# Editing a minibinder against fructoselysine 6-phosphate deglycase

A tryptophan sits near the start of a long helix in the SIS domain of Shigella flexneri fructoselysine 6-phosphate deglycase. That helix and a neighbouring one form most of the site for this 91-residue minibinder. All structures and outcomes here come from predicting and scoring complexes, not from measurement.

Target sequence: IVEEMVKRDIDRIYFVACGSPLNAAQTAKHLADRFSDLQVYAISGWEFCDNTPYRLDDRCAVIGVSDYGKTEEVIKALELGRACGALTAAFTKRADSPITSAAEFSIDYQADCIWEIHLLLCYSVVLEMITRLAP

Starting binder: SVAMIVRLLRRTLRLQLRVLRKHISDKDADGLANAVEKLIDGSKEDERSMNLLMRAFMILVGLHRAIGSGLPVDPQIYIDAVKQVVDDQNH

A model of the two together, with the target as the first chain:
């Protein structure tokens, strides 16, 4: 998905999640804030839906994180992003879950053996973007 | 799958090194890179290597956070931690 993000000139990334995935996204946001000009936001699914960004457009990526792929507010956030032309992606353990239908791209991590998978996924996206924007 | 995650960890560790190099001394960056590359070179696409690489990933996350905090940081502490992961890999 990072190649497509660069291709579309994405300059704003919205990680949308609840609970521990949201904490992981916030850590990735802090990486971007301290080491780059990349605009990263970590927003709860509830807040994203209630206060949808005014400038949500085709320069945005909306990345939803849901372990079982059934978190309704995250799915709605992805649907809102897609409707506005944003690149949409889902990170989930369940490739056969509703969230994969709500997003243009999905990554299934099938990670019963990994306790820090959310952080790895969010961090890797931000690191890839940072290094491609400022080699 | 475990293989995919191992490959992601290898790439992510290398990206972490690239970012960190800009914010620590060349000596410390070389020491960190040497330890990380030894771990990557000895890794396989299995669950044991995945867990070891994840430990290294978390150590480097800690260093990013320490640098970003504005407080004095000694990168050698983190380099030594990665060297311990390399030692564990060999046992």
């Amino acid at each position: 998905i990072v190649e497509e993000m660069v291709k579309r000139d994405i300059d704003r990334i919205y990680f949308v999640a609840c609970g521990s995935p949201l904490n992981a996204a916030q850590t990735a946001k802090h990486l971007a804030d301290r080491f780059s000009d990349l605009q990263v936001y970590a927003i709860s699914g509830w807040e994203f839906c209630d206060n949808t960004p005014y400038r949500l457009d085709d320069r945005c990526a909306v990345i939803g994180v849901s372990d079982y792929g059934k978190t309704e507010e995250v799915i709605k956030a992805l649907e809102l992003g897609r409707a506005c032309g944003a690149l949409t992606a889902a990170f989930t353990k369940r490739a056969d879950s509703p969230i994969t239908s709500a997003a243009e791209f999905s990554i299934d991590y099938q990670a019963d053996c990994i306790w820090e998978i959310h952080l790895l996924l969010c961090y890797s996206v931000v690191l890839e973007m940072i290094t491609r924007l400022a080699p | 799958s475990v293989a995919m995650i191992v490959r992601l960890l290898r790439r992510t560790l290398r990206l972490q090194l690239r970012v960190l190099r800009k914010h620590i001394s060349d000596k410390d960056a070389d020491g960190l890179a040497n330890a990380v590359e030894k771990l990557i070179d000895g890794s396989k696409e299995d669950e044991r290597s995945m867990n070891l690489l994840m430990r290294a990933f978390m150590i480097l996350v800690g260093l990013h956070r320490a640098i970003g905090s504005g407080l004095p940081v000694d990168p050698q502490i983190y380099i030594d931690a990665v060297k311990q992961v390399v030692d564990d890999q060999n046992h």

At the start, binder helix 1 follows the target from Leu120 to Ala134, while helix 3 lies against target Leu119, Leu120 and Tyr123 and reaches Leu31 and Phe35. Each step edits the current lead, the best design so far, and is compared with it.

## Step 1: L8H/M58H/H64W

L8H/M58H/H64W is predicted to impair binding, so the starting design remains the current lead. Binder His8 keeps the leucine's contact with target Leu120 and adds a hydrogen bond to Ser124. Binder His58 only grazes target Glu116 and Leu119, where methionine packs properly. Binder Trp64 lies against target Leu31, Phe35 and Tyr123, without the histidine's hydrogen bond to the tyrosine. Polar rings may be poor replacements at the greasy positions 8 and 58, but no edit is isolated.

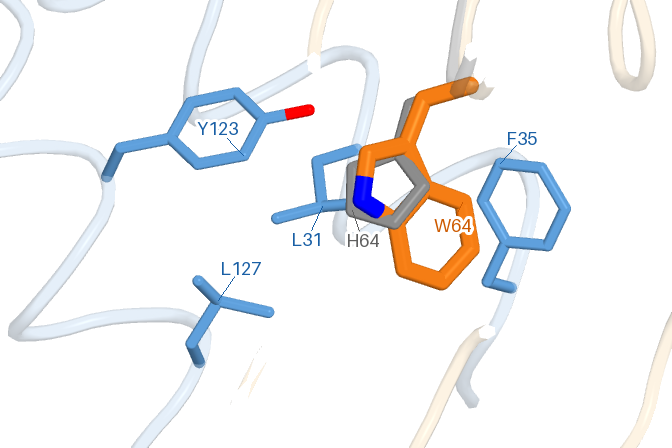
H64W, with the old side chain in gray, the new one in orange and target Leu31, Phe35, Tyr123 and Leu127 in blue. Throughout, dashed lines are the polar contacts of just the one model drawn; the text follows the consensus of the predictions, so the two can differ.

## Step 2: H64F

On its own, H64F is predicted to improve binding and becomes part of the current lead. This helix 3 position still touches target Leu31 and Phe35, and it exchanges a hydrogen bond to Tyr123 for packing against that residue. A leucine and two aromatic rings make a largely nonpolar patch, which probably suits a phenyl ring better than an imidazole that must shed water to fit there.

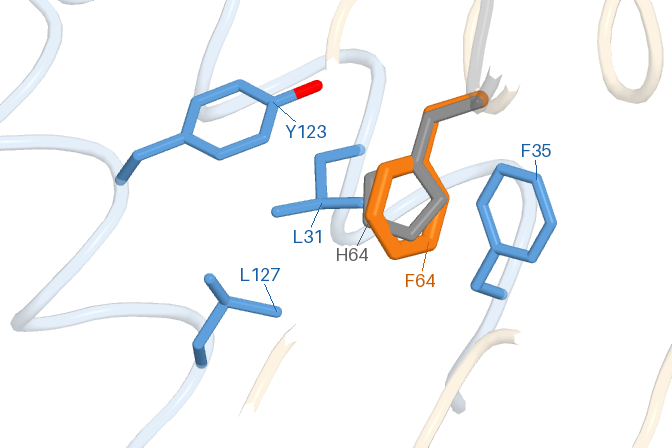
H64F beside target Leu31, Phe35, Tyr123 and Leu127.

## Step 3: H23Q/E45D/R65E

The combination H23Q/E45D/R65E is predicted to be harmless, but brings no gain and is not kept. Binder Gln23 rests on target Phe35 as the histidine does, and loop position 45 has no stable contact either way. Binder Glu65 makes a hydrogen bond to target His30 that the arginine lacks. Elsewhere, binder Lys22 loses its bond to the backbone of target Ala134, so small gains and losses may cancel.

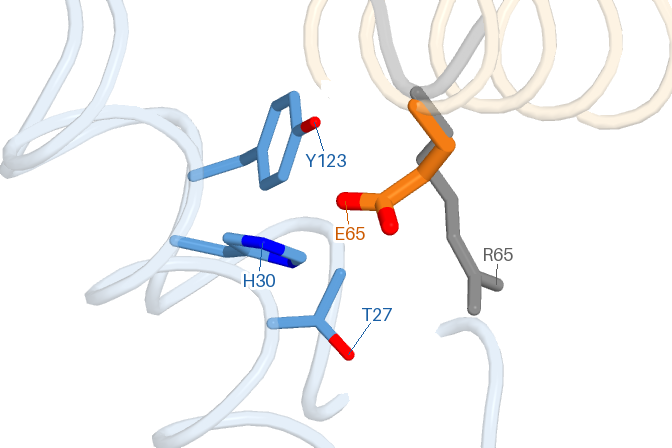
R65E with target Thr27, His30 and Tyr123.

## Step 4: L8N/L15Y/V61R

L8N/L15Y/V61R is predicted to be severely damaging and is discarded. Binder Asn8 only brushes target Leu120, giving up the leucine's packing. Binder Tyr15 keeps its position's contacts with target Leu127, Glu128 and Thr131 and adds a hydrogen bond to Glu128. Binder Arg61 takes the valine's place against target Leu119 and Tyr123, with no salt bridge to compensate its charge. That charge and the thinner cover over Leu120 are plausible causes, though their shares are unknown.

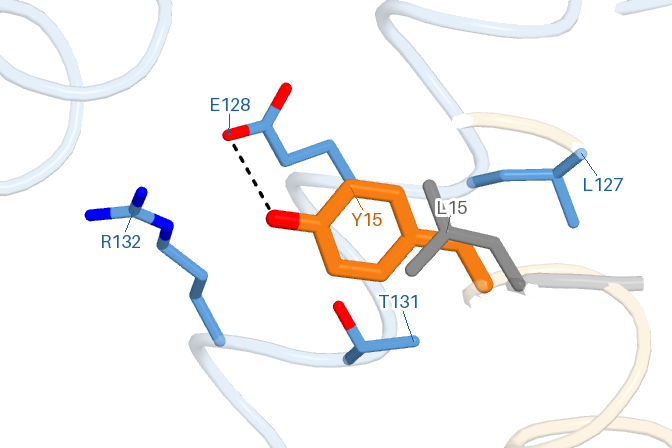
L15Y alongside target Leu127, Glu128, Thr131 and Arg132.

## Step 5: F64E

The single edit F64E is inferior by the score, and the phenylalanine stays. Binder Glu64 forms a salt bridge with target Arg34 and a hydrogen bond to Tyr123. It still touches target Leu31 and Phe35, but no longer packs against the tyrosine. The likely lesson is that new polar bonds need not repay the cost of removing a ring and pushing a carboxylate into a hydrophobic patch.

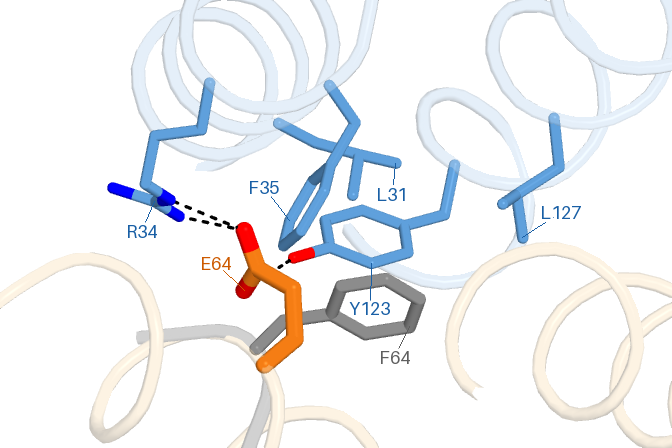
F64E among target Leu31, Arg34, Phe35, Tyr123 and Leu127.

## Step 6: R21K/I24L/K27D

R21K/I24L/K27D is predicted to be tolerated, leaving the current lead unchanged. These binder positions run from helix 1 through a loop into helix 2, and none holds a target contact before or after. That may be why even the charge reversal at 27 passes with little net effect.

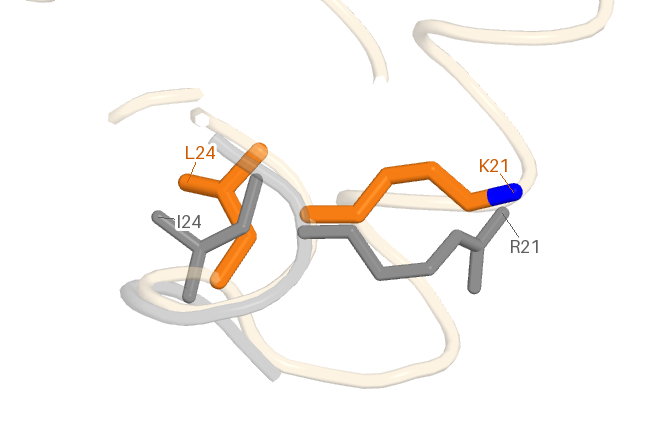
R21K and I24L, with no target residue near enough to draw.

## Step 7: M50F/F57V/F64L

Together, M50F/F57V/F64L is predicted to be harmful and is dropped. Binder Phe57 spans target Leu119, Leu120 and Tyr123, whereas the short valine holds none of them. Binder Leu64 retains target Phe35 but loses Leu31 and Tyr123. At binder position 50, methionine's packing against target Ile114 gives way to glancing contact with Glu116 and Ile117. Removing both rings from around target Tyr123 is a reasonable explanation, without singling out either edit.

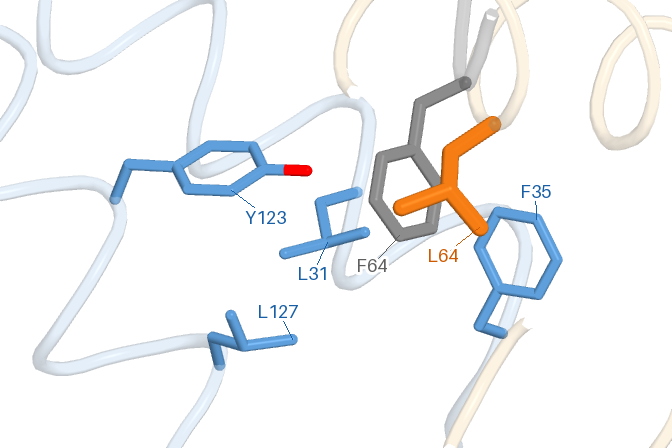
F64L facing target Leu31, Phe35, Tyr123 and Leu127.

## Step 8: M58I

M58I is level with the current lead by the score and is not adopted. On helix 3, methionine reaches target Glu116 and Leu119, while the shorter, branched isoleucine keeps only Glu116. The Leu119 contact seems dispensable here, or is offset by changes such as binder Met4 settling against target Tyr109.

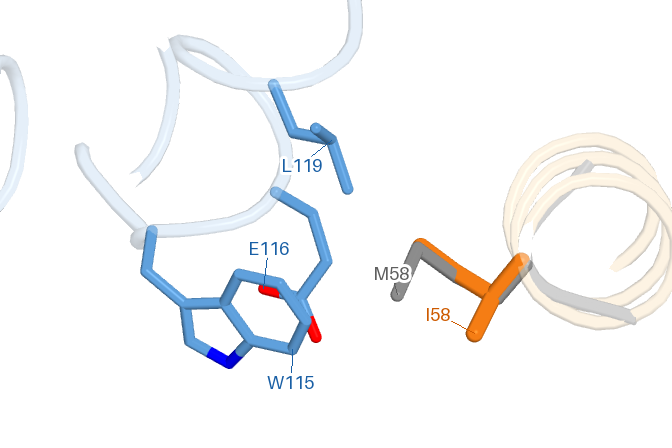
M58I near target Trp115, Glu116 and Leu119.

## Step 9: T12N

T12N is predicted to impair binding slightly, so threonine is retained. Binder Thr12, on helix 1, packs against target Leu120 and Ser124. Asparagine keeps the first contact and turns the second into a hydrogen bond. Farther along, binder Arg18 and Lys22 lose their holds on target Thr131 and Ala134, respectively. The more polar amide may seat the helix a little less well.

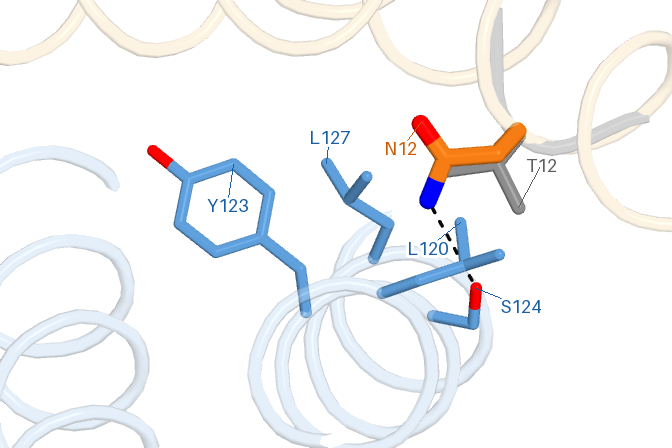
T12N with target Leu120, Tyr123, Ser124 and Leu127.

## Step 10: I24L/M50R/R65E

I24L/M50R/R65E is predicted to be slightly advantageous, and all three edits enter the current lead. Binder Glu65 forms a salt bridge with target Arg34, where the old arginine has no stable partner. Binder Arg50 gives up the methionine's contact with target Ile114, and loop position 24 stays off the interface.

Charge pairing is an attractive explanation, but it is not isolated. The same glutamate, with different companions in step 3, bonds to target His30 and brings no net gain.

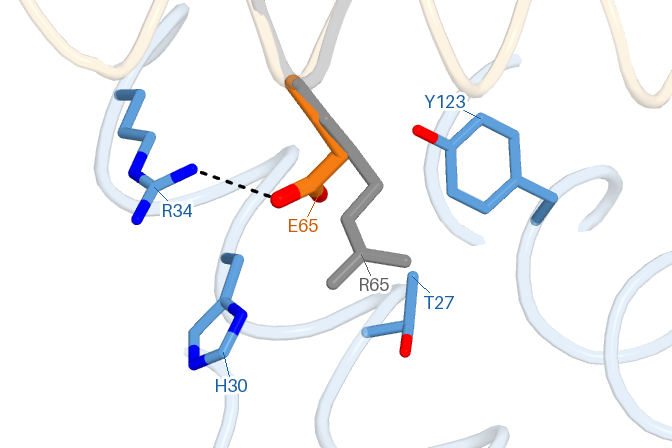
R65E beside target Thr27, His30, Arg34 and Tyr123.

## Step 11: L15F/K22I/H23Q

With L15F/K22I/H23Q, the design is inferior by the score and is set aside. Binder Phe15 meets target Leu127, Glu128 and Thr131 just as leucine does, and binder Gln23 stays on target Phe35. Binder Ile22, however, loses the lysine's hydrogen bonds to the backbone of target Ala134 and Pro135, as its side chain has no donor. That loss, the extra bulk at 15, or both could be responsible.

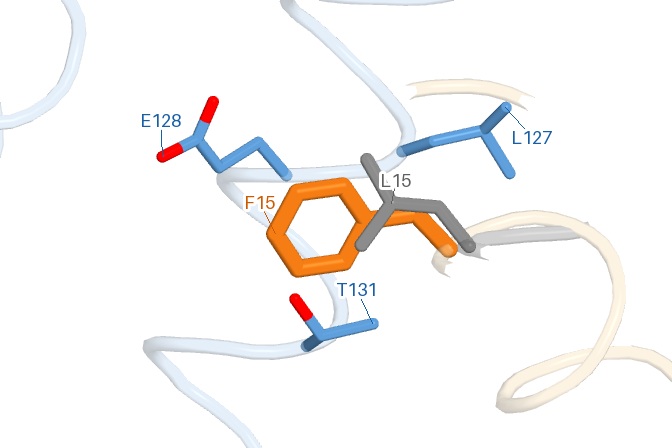
L15F against target Leu127, Glu128 and Thr131.

## Step 12: L71G

L71G is predicted to be harmless, and the current lead stands. Neither leucine nor glycine at this binder loop position engages the target steadily. Some contacts shift elsewhere, but the side chain appears to contribute little to the modelled interface.

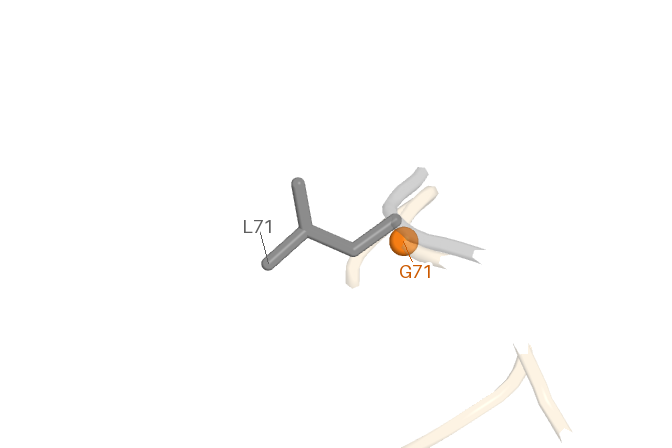
L71G, with no target residue within drawing range.

## Step 13: R21K/R48K/F64S

R21K/R48K/F64S is predicted to be damaging and goes no further. The arginine-to-lysine edits conserve charge at positions with no lasting target contact. Binder Ser64 touches only target Phe35, losing the ring's packing against Leu31 and Tyr123, and the salt bridge from binder Glu65 to target Arg34 also disappears. The small, polar serine is the likeliest cause, although it is not tested alone.

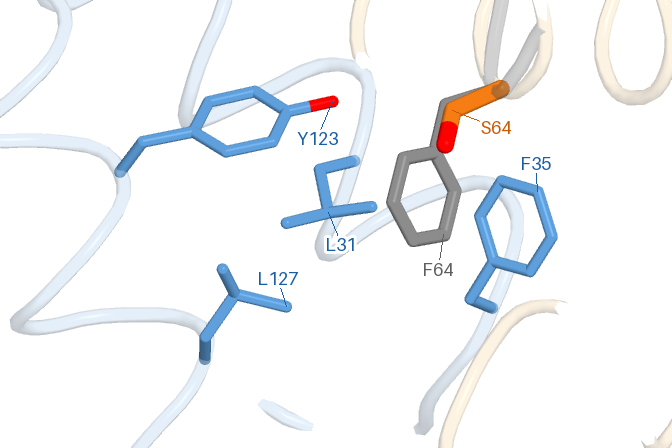
F64S with target Leu31, Phe35, Tyr123 and Leu127.

## Step 14: V2I/V6P/K83R

The set V2I/V6P/K83R is predicted to be helpful and is carried forward. The edits lie in the binder's opening loop, helix 1 and helix 4, and none makes a steady target contact before or after. Binder Ser1 even loses a backbone hydrogen bond with target Gln110, and binder Thr12 loses contact with target Ser124. The contacts do not explain this gain.

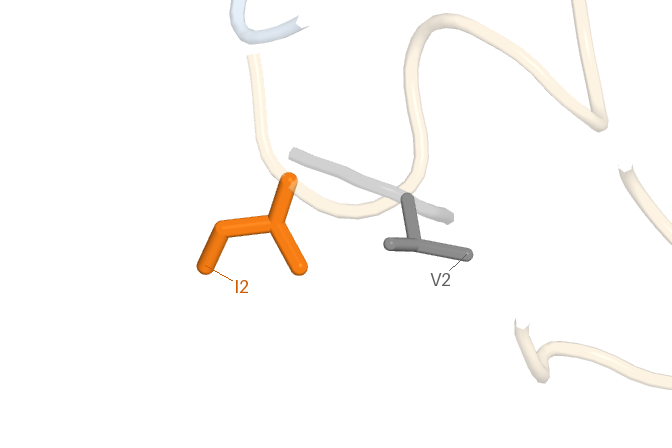
V2I, with the old binder laid onto the new pose and no target residue close enough to draw.

## Step 15: H23Q/G31A/L52A

H23Q/G31A/L52A is predicted to leave binding about the same and is not kept. Binder Gln23 again preserves the histidine's contact with target Phe35, suggesting that either side chain can serve there. Binder positions 31 and 52, in helices 2 and 3, have no regular target partner in either form.

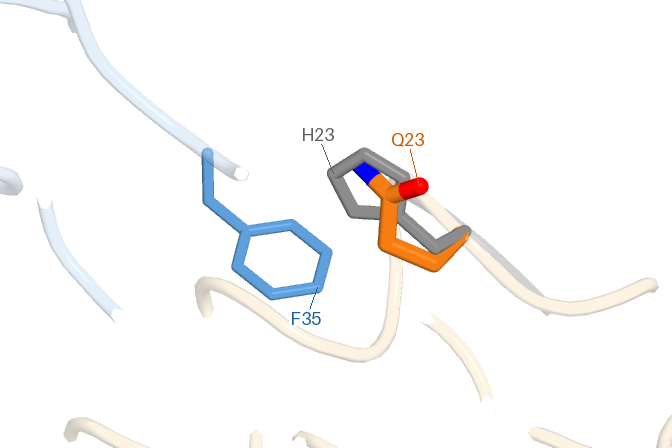
H23Q next to target Phe35.

## The resulting design

The best design is the one from step 14, carrying V2I/V6P/I24L/M50R/H64F/R65E/K83R. It is far superior to the start by the score, and its interface is predicted with confidence.

Final binder: SIAMIPRLLRRTLRLQLRVLRKHLSDKDADGLANAVEKLIDGSKEDERSRNLLMRAFMILVGLFEAIGSGLPVDPQIYIDAVRQVVDDQNH

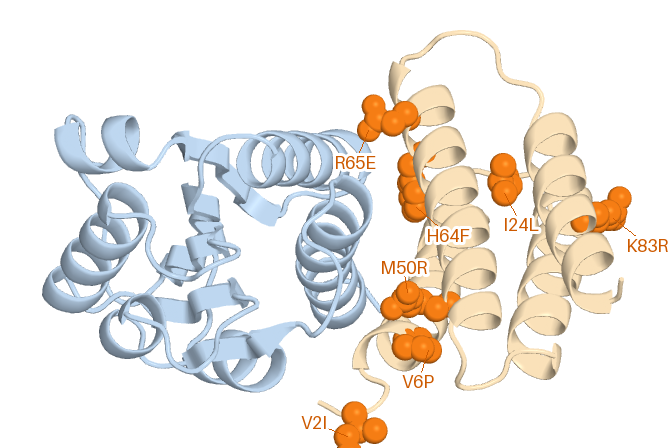
The whole final complex, with the target in pale blue, the binder in pale orange and side chains that differ from the start as orange spheres.

## What this target wants from a binder

The predictions favor a hydrophobic face on helix 3. The firmest preference is for phenylalanine at binder position 64, against target Leu31, Phe35 and Tyr123, where it beats histidine and glutamate in single edits. Combined edits also support keeping binder Phe57 and Val61 over target Leu119 and Tyr123. Binder position 58 accepts methionine or isoleucine.

On helix 1, the favored design keeps binder Leu8, Leu9 and Thr12 on target Leu120, and binder Leu15 on target Leu127 and Thr131. Polar partners surround this core, though none is tested alone: binder Arg11 with target Glu128, binder Lys22 with the backbone of target Ala134, and binder Glu65 with target Arg34.

The predictions argue against shrinking the binder's rings at 57 and 64 or placing polar or charged groups at 8, 61 and 64, even when a new hydrogen bond or salt bridge results.